Mutating a minibinder against a DUF2815 domain-containing protein

Target, a DUF2815 domain-containing protein: MSERKKVRLITPVGTVKWFSLSKVDKFGNYTCQLVLSDSPETHDLISKIDEIGEGKKPYEKQADGSVILKLKQKREGEKRDGTKYLINPPALYDSLGKRIQGEVLEKLSIGNGSTMRAKIEVSNYEVMGVKGVSVKPKSVQFKTIVEFGDTDDGFDALEFSDNDHEGEDNDDLDF

Starting binder: QEEFDDEDAYLRRLQEEAVQALPELGPRSPEEAERRLREIVARVFRFLGLDDKDAEAFVEELLRNPEKREEFMRYVERLRQ

The predicted pose of the binder on its target:
Amino acid sequence: MSERKKVRLITPVGTVKWFSLSKVDKFGNYTCQLVLSDSPETHDLISKIDEIGEGKKPYEKQADGSVILKLKQKREGEKRDGTKYLINPPALYDSLGKRIQGEVLEKLSIGNGSTMRAKIEVSNYEVMGVKGVSVKPKSVQFKTIVEFGDTDDGFDALEFSDNDHEGEDNDDLDF
Amino acid sequence: QEEFDDEDAYLRRLQEEAVQALPELGPRSPEEAERRLREIVARVFRFLGLDDKDAEAFVEELLRNPEKREEFMRYVERLRQ
């Protein structure tokens, strides 16, 4: 119905949640949530996203003014004749701009609280009467990486615990 | 763009298939019609990166609301014009 629109943007640095941009989730998508603070840069990004189309938003505004940007990219594409092809995952870069790939990437466990910015592709859609805007990550650059899993007796350098104390936590995502 | 043309044709075909699964167009059984409708809508929503719960809500609205089905049929018909 309406003209398909596409724009490429770079997000501000935000906080990562539920990072799965290097491995597909159970639905075959590379996904991540990027939490953006209440800032002029975030407002500008949201304005540009809103200009692409109306309807369902690829973000959720929080009570504190921050915005959760939802990044999704399918792994499998399909041509009109039914031929399927694989879509590359987003490229990951460290803070120096060096590509993170191969064995380094496979051993890396990106935890909630990591910070990054993303090159995104924003496009509108209207399908089955549902209008919306989607955000596809093309590449990301980490500013800081929080790892989890392999070192339980960590350094005292964590901001939330200068002393190595053991709470009764039943989740691995305690921040 | 050429990428959008392929994608739009694919999605248009799936929407037409979803219309053919509606009760008004006489599928073989209500259970088979519902199953086919759920499969098609889920495939479309996943292709777009939308949540499964949104797909389920869309199907449930179609199943319980004849006016929504008529609206959907008219929408899909307009895509061919």

All structures and effects on binding described here are computed predictions, untested by experiment.

1. Q: In the starting binder, Val44 in helix 2 rests against target Val127 and Met128, and loop residue Leu50 against target Tyr125. What do V44A and L50A do? A: The pair is predicted to be beneficial and becomes the reference, the best design so far. Ala50 keeps the Tyr125 contact and adds a backbone hydrogen bond to target Lys72. Ala44 hardly reaches the target, but binder Phe45 now meets target Val127 and Val130. Smaller side chains may allow a closer fit.

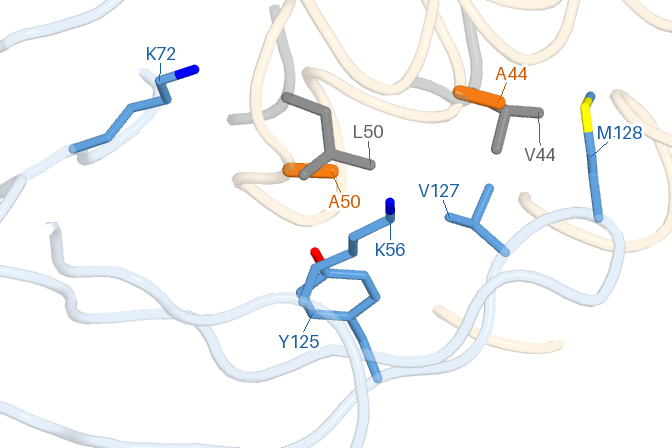
V44A and L50A near target Lys72, Tyr125, Val127 and Met128, with old side chains gray, new ones orange and target residues blue. Only one of the repeated predictions is pictured each time, with dashes for its possible hydrogen bonds; the text counts only contacts that most of the models share.

2. Q: In binder helix 1, Glu3 forms a salt bridge with target Lys6, and Glu7 with Arg4, Lys74 and Lys136. What follows from E3D and E7D? A: The modelled interaction gets weaker. Neither aspartate holds a steady contact, probably because the shorter side chains cannot reach.

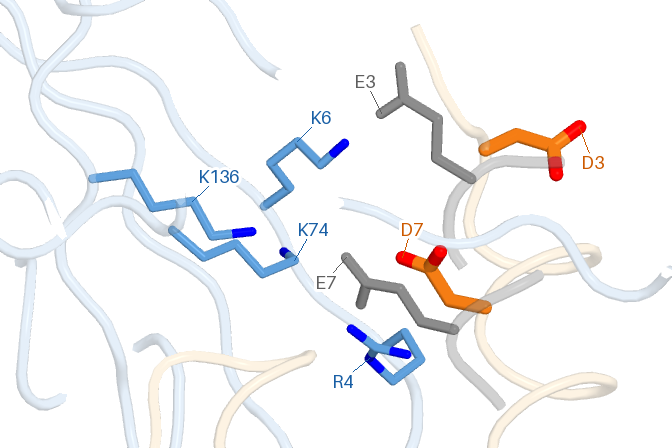
E3D and E7D with target Arg4, Lys6, Lys74 and Lys136.

3. Q: Binder Glu3 pairs with target Lys6, and Ala50 sits against target Lys72 and Tyr125. How do E3L and A50F fare? A: They are predicted to impair binding severely. Leu3 meets target Tyr85, and Phe50 target Lys56 and Tyr125, but the Lys72 hydrogen bond and several salt bridges disappear. The ring may displace the loop, though either mutation could be responsible.

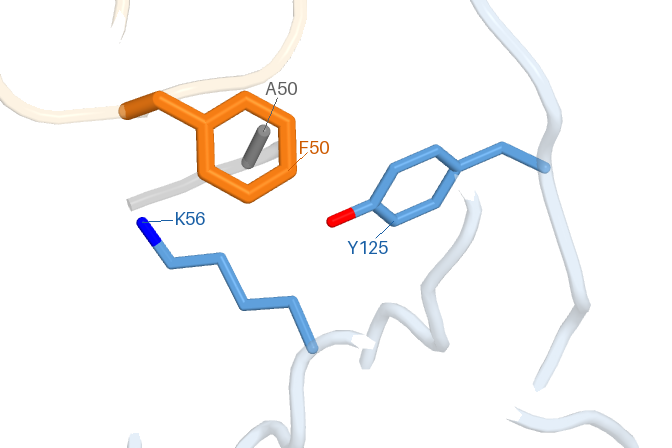
A50F beside target Lys56 and Tyr125.

4. Q: Phe47, in binder helix 2, lies against target Lys74. What does F47M change? A: The modelled interaction gets stronger, so Met47 joins the reference. Its backbone hydrogen-bonds to Lys74, although binder Arg13 loses a salt bridge to target Glu78. A flexible side chain may let the backbone approach the target's strand.

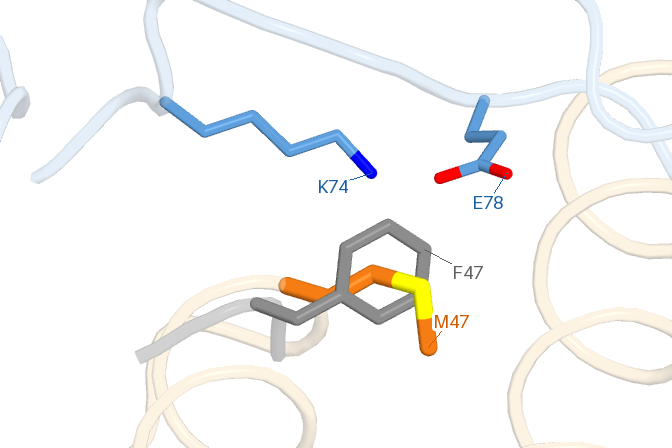
F47M with target Lys74 and Glu78.

5. Q: Binder Asp6 touches target Lys79 and pairs with Arg80, while loop residue Gly49 grazes target Lys72 and Ser134. What about D6L with G49N? A: This is predicted to improve binding, and both mutations are kept. Leu6 only brushes Arg80, but Asn49 hydrogen-bonds to Ser134 and the Lys72 backbone and leans on target Lys136. Binder Arg43 and Arg46 also gain polar contacts, with target Glu78 and Asn29 respectively. The amide plausibly anchors the loop, but its contribution is not isolated.

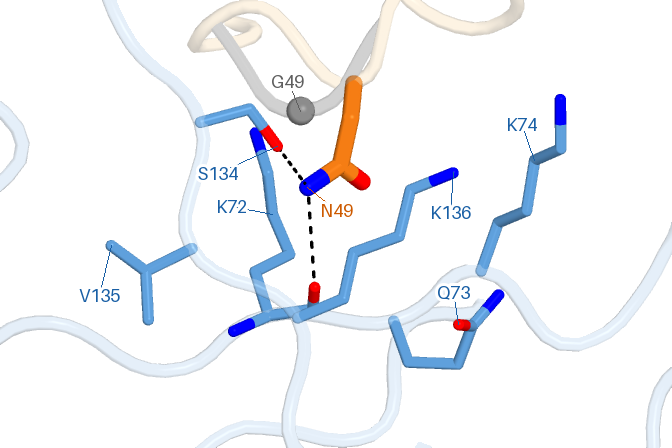
G49N among target Lys72, Ser134 and Lys136.

6. Q: Binder Gln15 rests on target Met128 and hydrogen-bonds to its backbone, while loop residue Pro23 has no steady contact. What comes of Q15N and P23L? A: The pair is predicted to be deleterious. Asn15 loses the hydrogen bond, apparently being too short. Leu23 stays off the target, though removing proline could alter its loop.

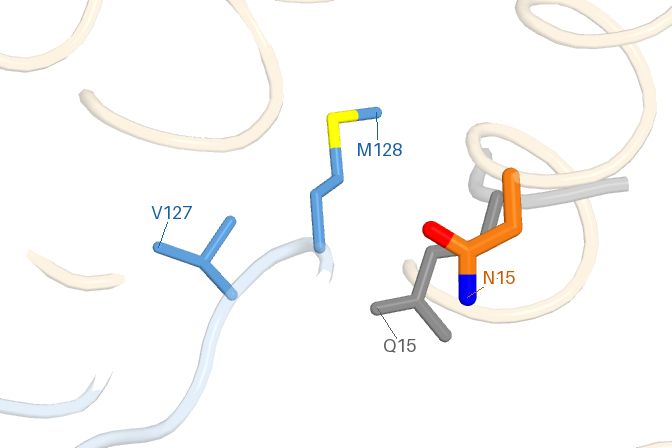
Q15N next to target Val127 and Met128.

7. Q: Binder loop residue Asp51 makes only glancing contact with target Lys72 and Tyr125. What is the effect of D51L? A: It is predicted to be strongly deleterious, and no reliable bound arrangement emerges. Such light contacts do not explain this. The aspartate may shape the loop or complement nearby lysines.

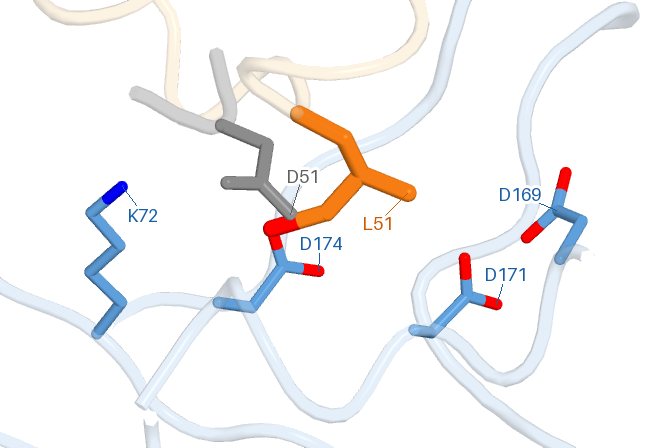
D51L with target Lys72, Asp169, Asp171 and Asp174.

8. Q: Tyr10, in binder helix 1, leans on target Arg80. What happens with Y10F? A: The mutation is predicted to be neutral, and the reference stands. Phe10 touches target Glu78, Lys79 and Arg80, suggesting the hydroxyl is dispensable.

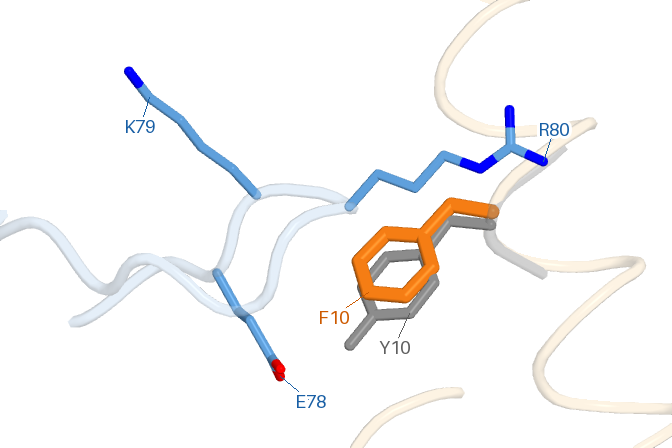
Y10F alongside target Glu78, Lys79 and Arg80.

9. Q: On the same helix, binder Leu11 contacts target Val127. How does L11V compare? A: The modelled interaction is about as strong as before, so Leu11 stays. Valine still reaches Val127, and either hydrophobic side chain seems adequate.

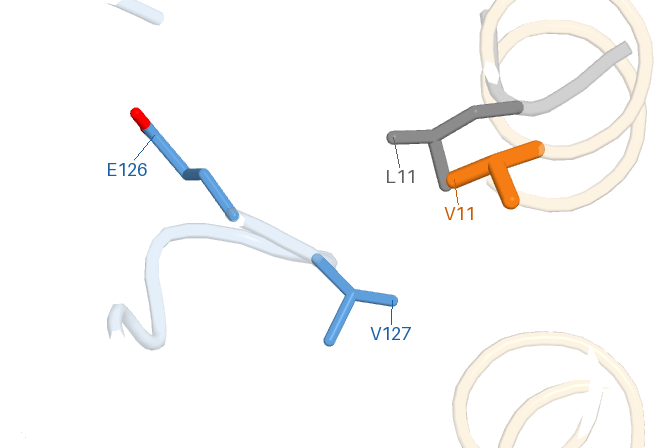
L11V near target Glu126 and Val127.

10. Q: Binder Leu11 meets target Val127, and Arg13 skims target Arg80. What if L11V is combined with R13K? A: Predicted binding is essentially unchanged, and neither is adopted. Val11 and Lys13 keep those same contacts, so the exchange of basic residues appears to add nothing.

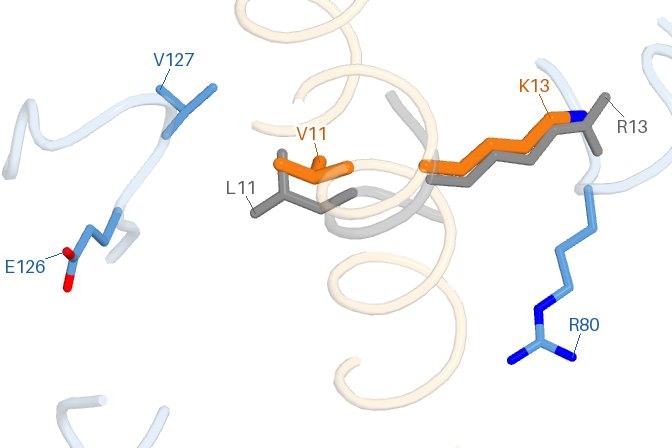
L11V and R13K with target Arg80, Glu126 and Val127.

11. Q: Asp8, in binder helix 1, forms a salt bridge with target Arg4. What does D8E do? A: It is predicted to be neutral and is not kept. Glu8 gives up the bridge and grazes target Met1. That bridge may count for little, perhaps because binder Glu7 also pairs with Arg4.

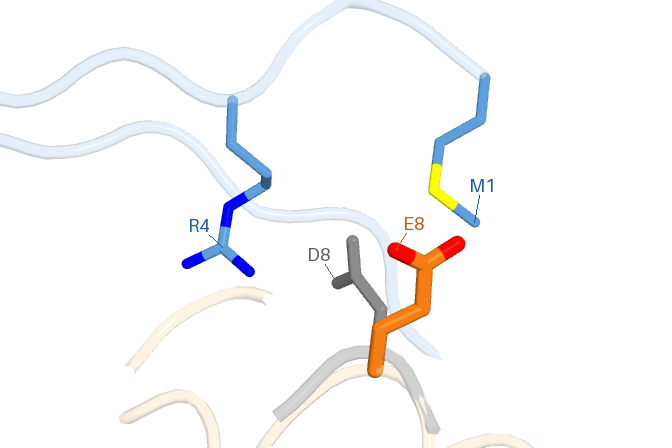
D8E near target Met1 and Arg4.

12. Q: Binder Leu6 only brushes target Arg80. What follows from L6K? A: The modelled interaction holds about level, leaving Leu6 in the reference. Lys6 makes no steady contact, so leucine probably contributes little directly.

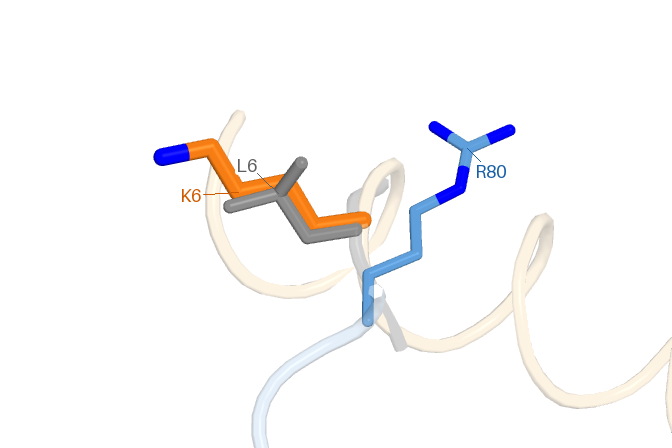
L6K beside target Arg80.

13. Q: Binder Arg13 skims target Arg80, and Asn49 hydrogen-bonds to target Ser134 and the Lys72 backbone. How do R13K and N49M fare? A: Together they are predicted to impair binding. Lys13 leaves the target. Met49 lies against target Lys72, Gln73, Lys74 and Lys136 without those hydrogen bonds, and binder Arg46 and Asp52 lose theirs to target Asn29. Since R13K made no difference in trial 10, the missing amide is the likelier cause.

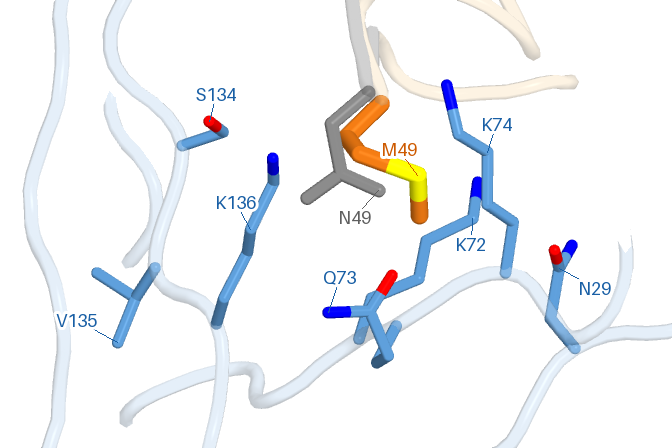
N49M amid target Asn29, Lys72, Gln73, Lys74, Ser134 and Lys136.

14. Q: Binder Phe4 lies on target Arg4 and Lys6, and Val41 on target Met128. What results from F4E and V41Y? A: The modelled interaction gets much weaker, with no dependable placement of the binder. Glutamate removes a broad nonpolar surface and tyrosine may crowd Met128, but their effects cannot be separated.

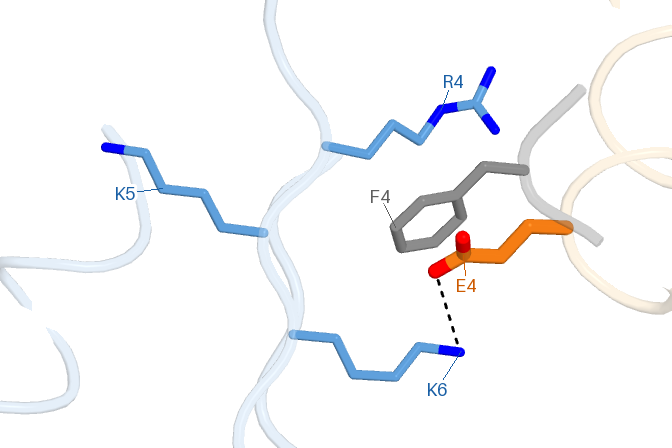
F4E with target Arg4, Lys5 and Lys6.

15. Q: Arg46, in binder helix 2, hydrogen-bonds to target Asn29 and the Phe27 backbone. What does R46I change? A: It is predicted to be deleterious. Ile46 rests on target Lys74 instead, and binder Asn49 loses its bond to target Ser134. Arginine's reach and hydrogen-bond donors seem to support the surrounding polar network.

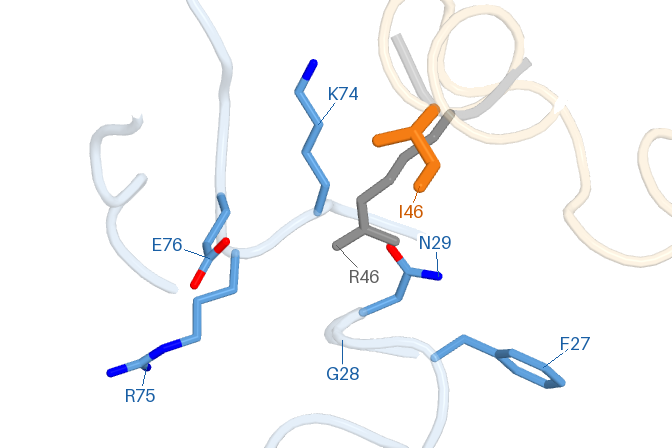
R46I near target Phe27, Asn29 and Lys74.

The best design overall carries D6L, V44A, F47M, G49N and L50A. It is predicted to bind far better than the starting binder, with a confidently modelled interface.

Final binder: QEEFDLEDAYLRRLQEEAVQALPELGPRSPEEAERRLREIVARAFRMLNADDKDAEAFVEELLRNPEKREEFMRYVERLRQ

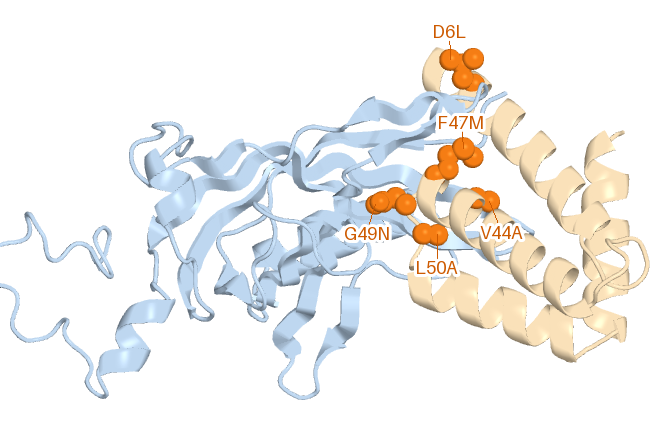
The final complex, with the target pale blue, the binder pale orange and side chains that differ from the start as orange spheres.

What this target wants, according to the predictions, is a polar anchor beside a hydrophobic patch. For the anchor, they favor binder Asn49 bonding to target Lys72 and Ser134, Arg46 reaching target Phe27 and Asn29, and flexible Met47 and small Ala50 offering backbone hydrogen bonds to target Lys74 and Lys72. Asp51 is worth keeping despite its light contacts.

The patch spans target Tyr125, Val127, Met128 and Val130. Binder Leu11, Val41, Phe45, Leu48, Phe58, Phe72 and Tyr75 cover it, with small Ala44 nearby and Gln15 bonding to the Met128 backbone. Near target Arg4, the models favor keeping binder Phe4 and Glu7, while positions 8, 10, 11 and 13 tolerate the conservative changes tried.

The predictions argue against hydrophobic replacements at binder positions 46, 49 and 51. More tentatively, since these changes came in pairs, they discourage aromatic rings at 41 and 50, an acid at 4, and shorter side chains at 3, 7 and 15.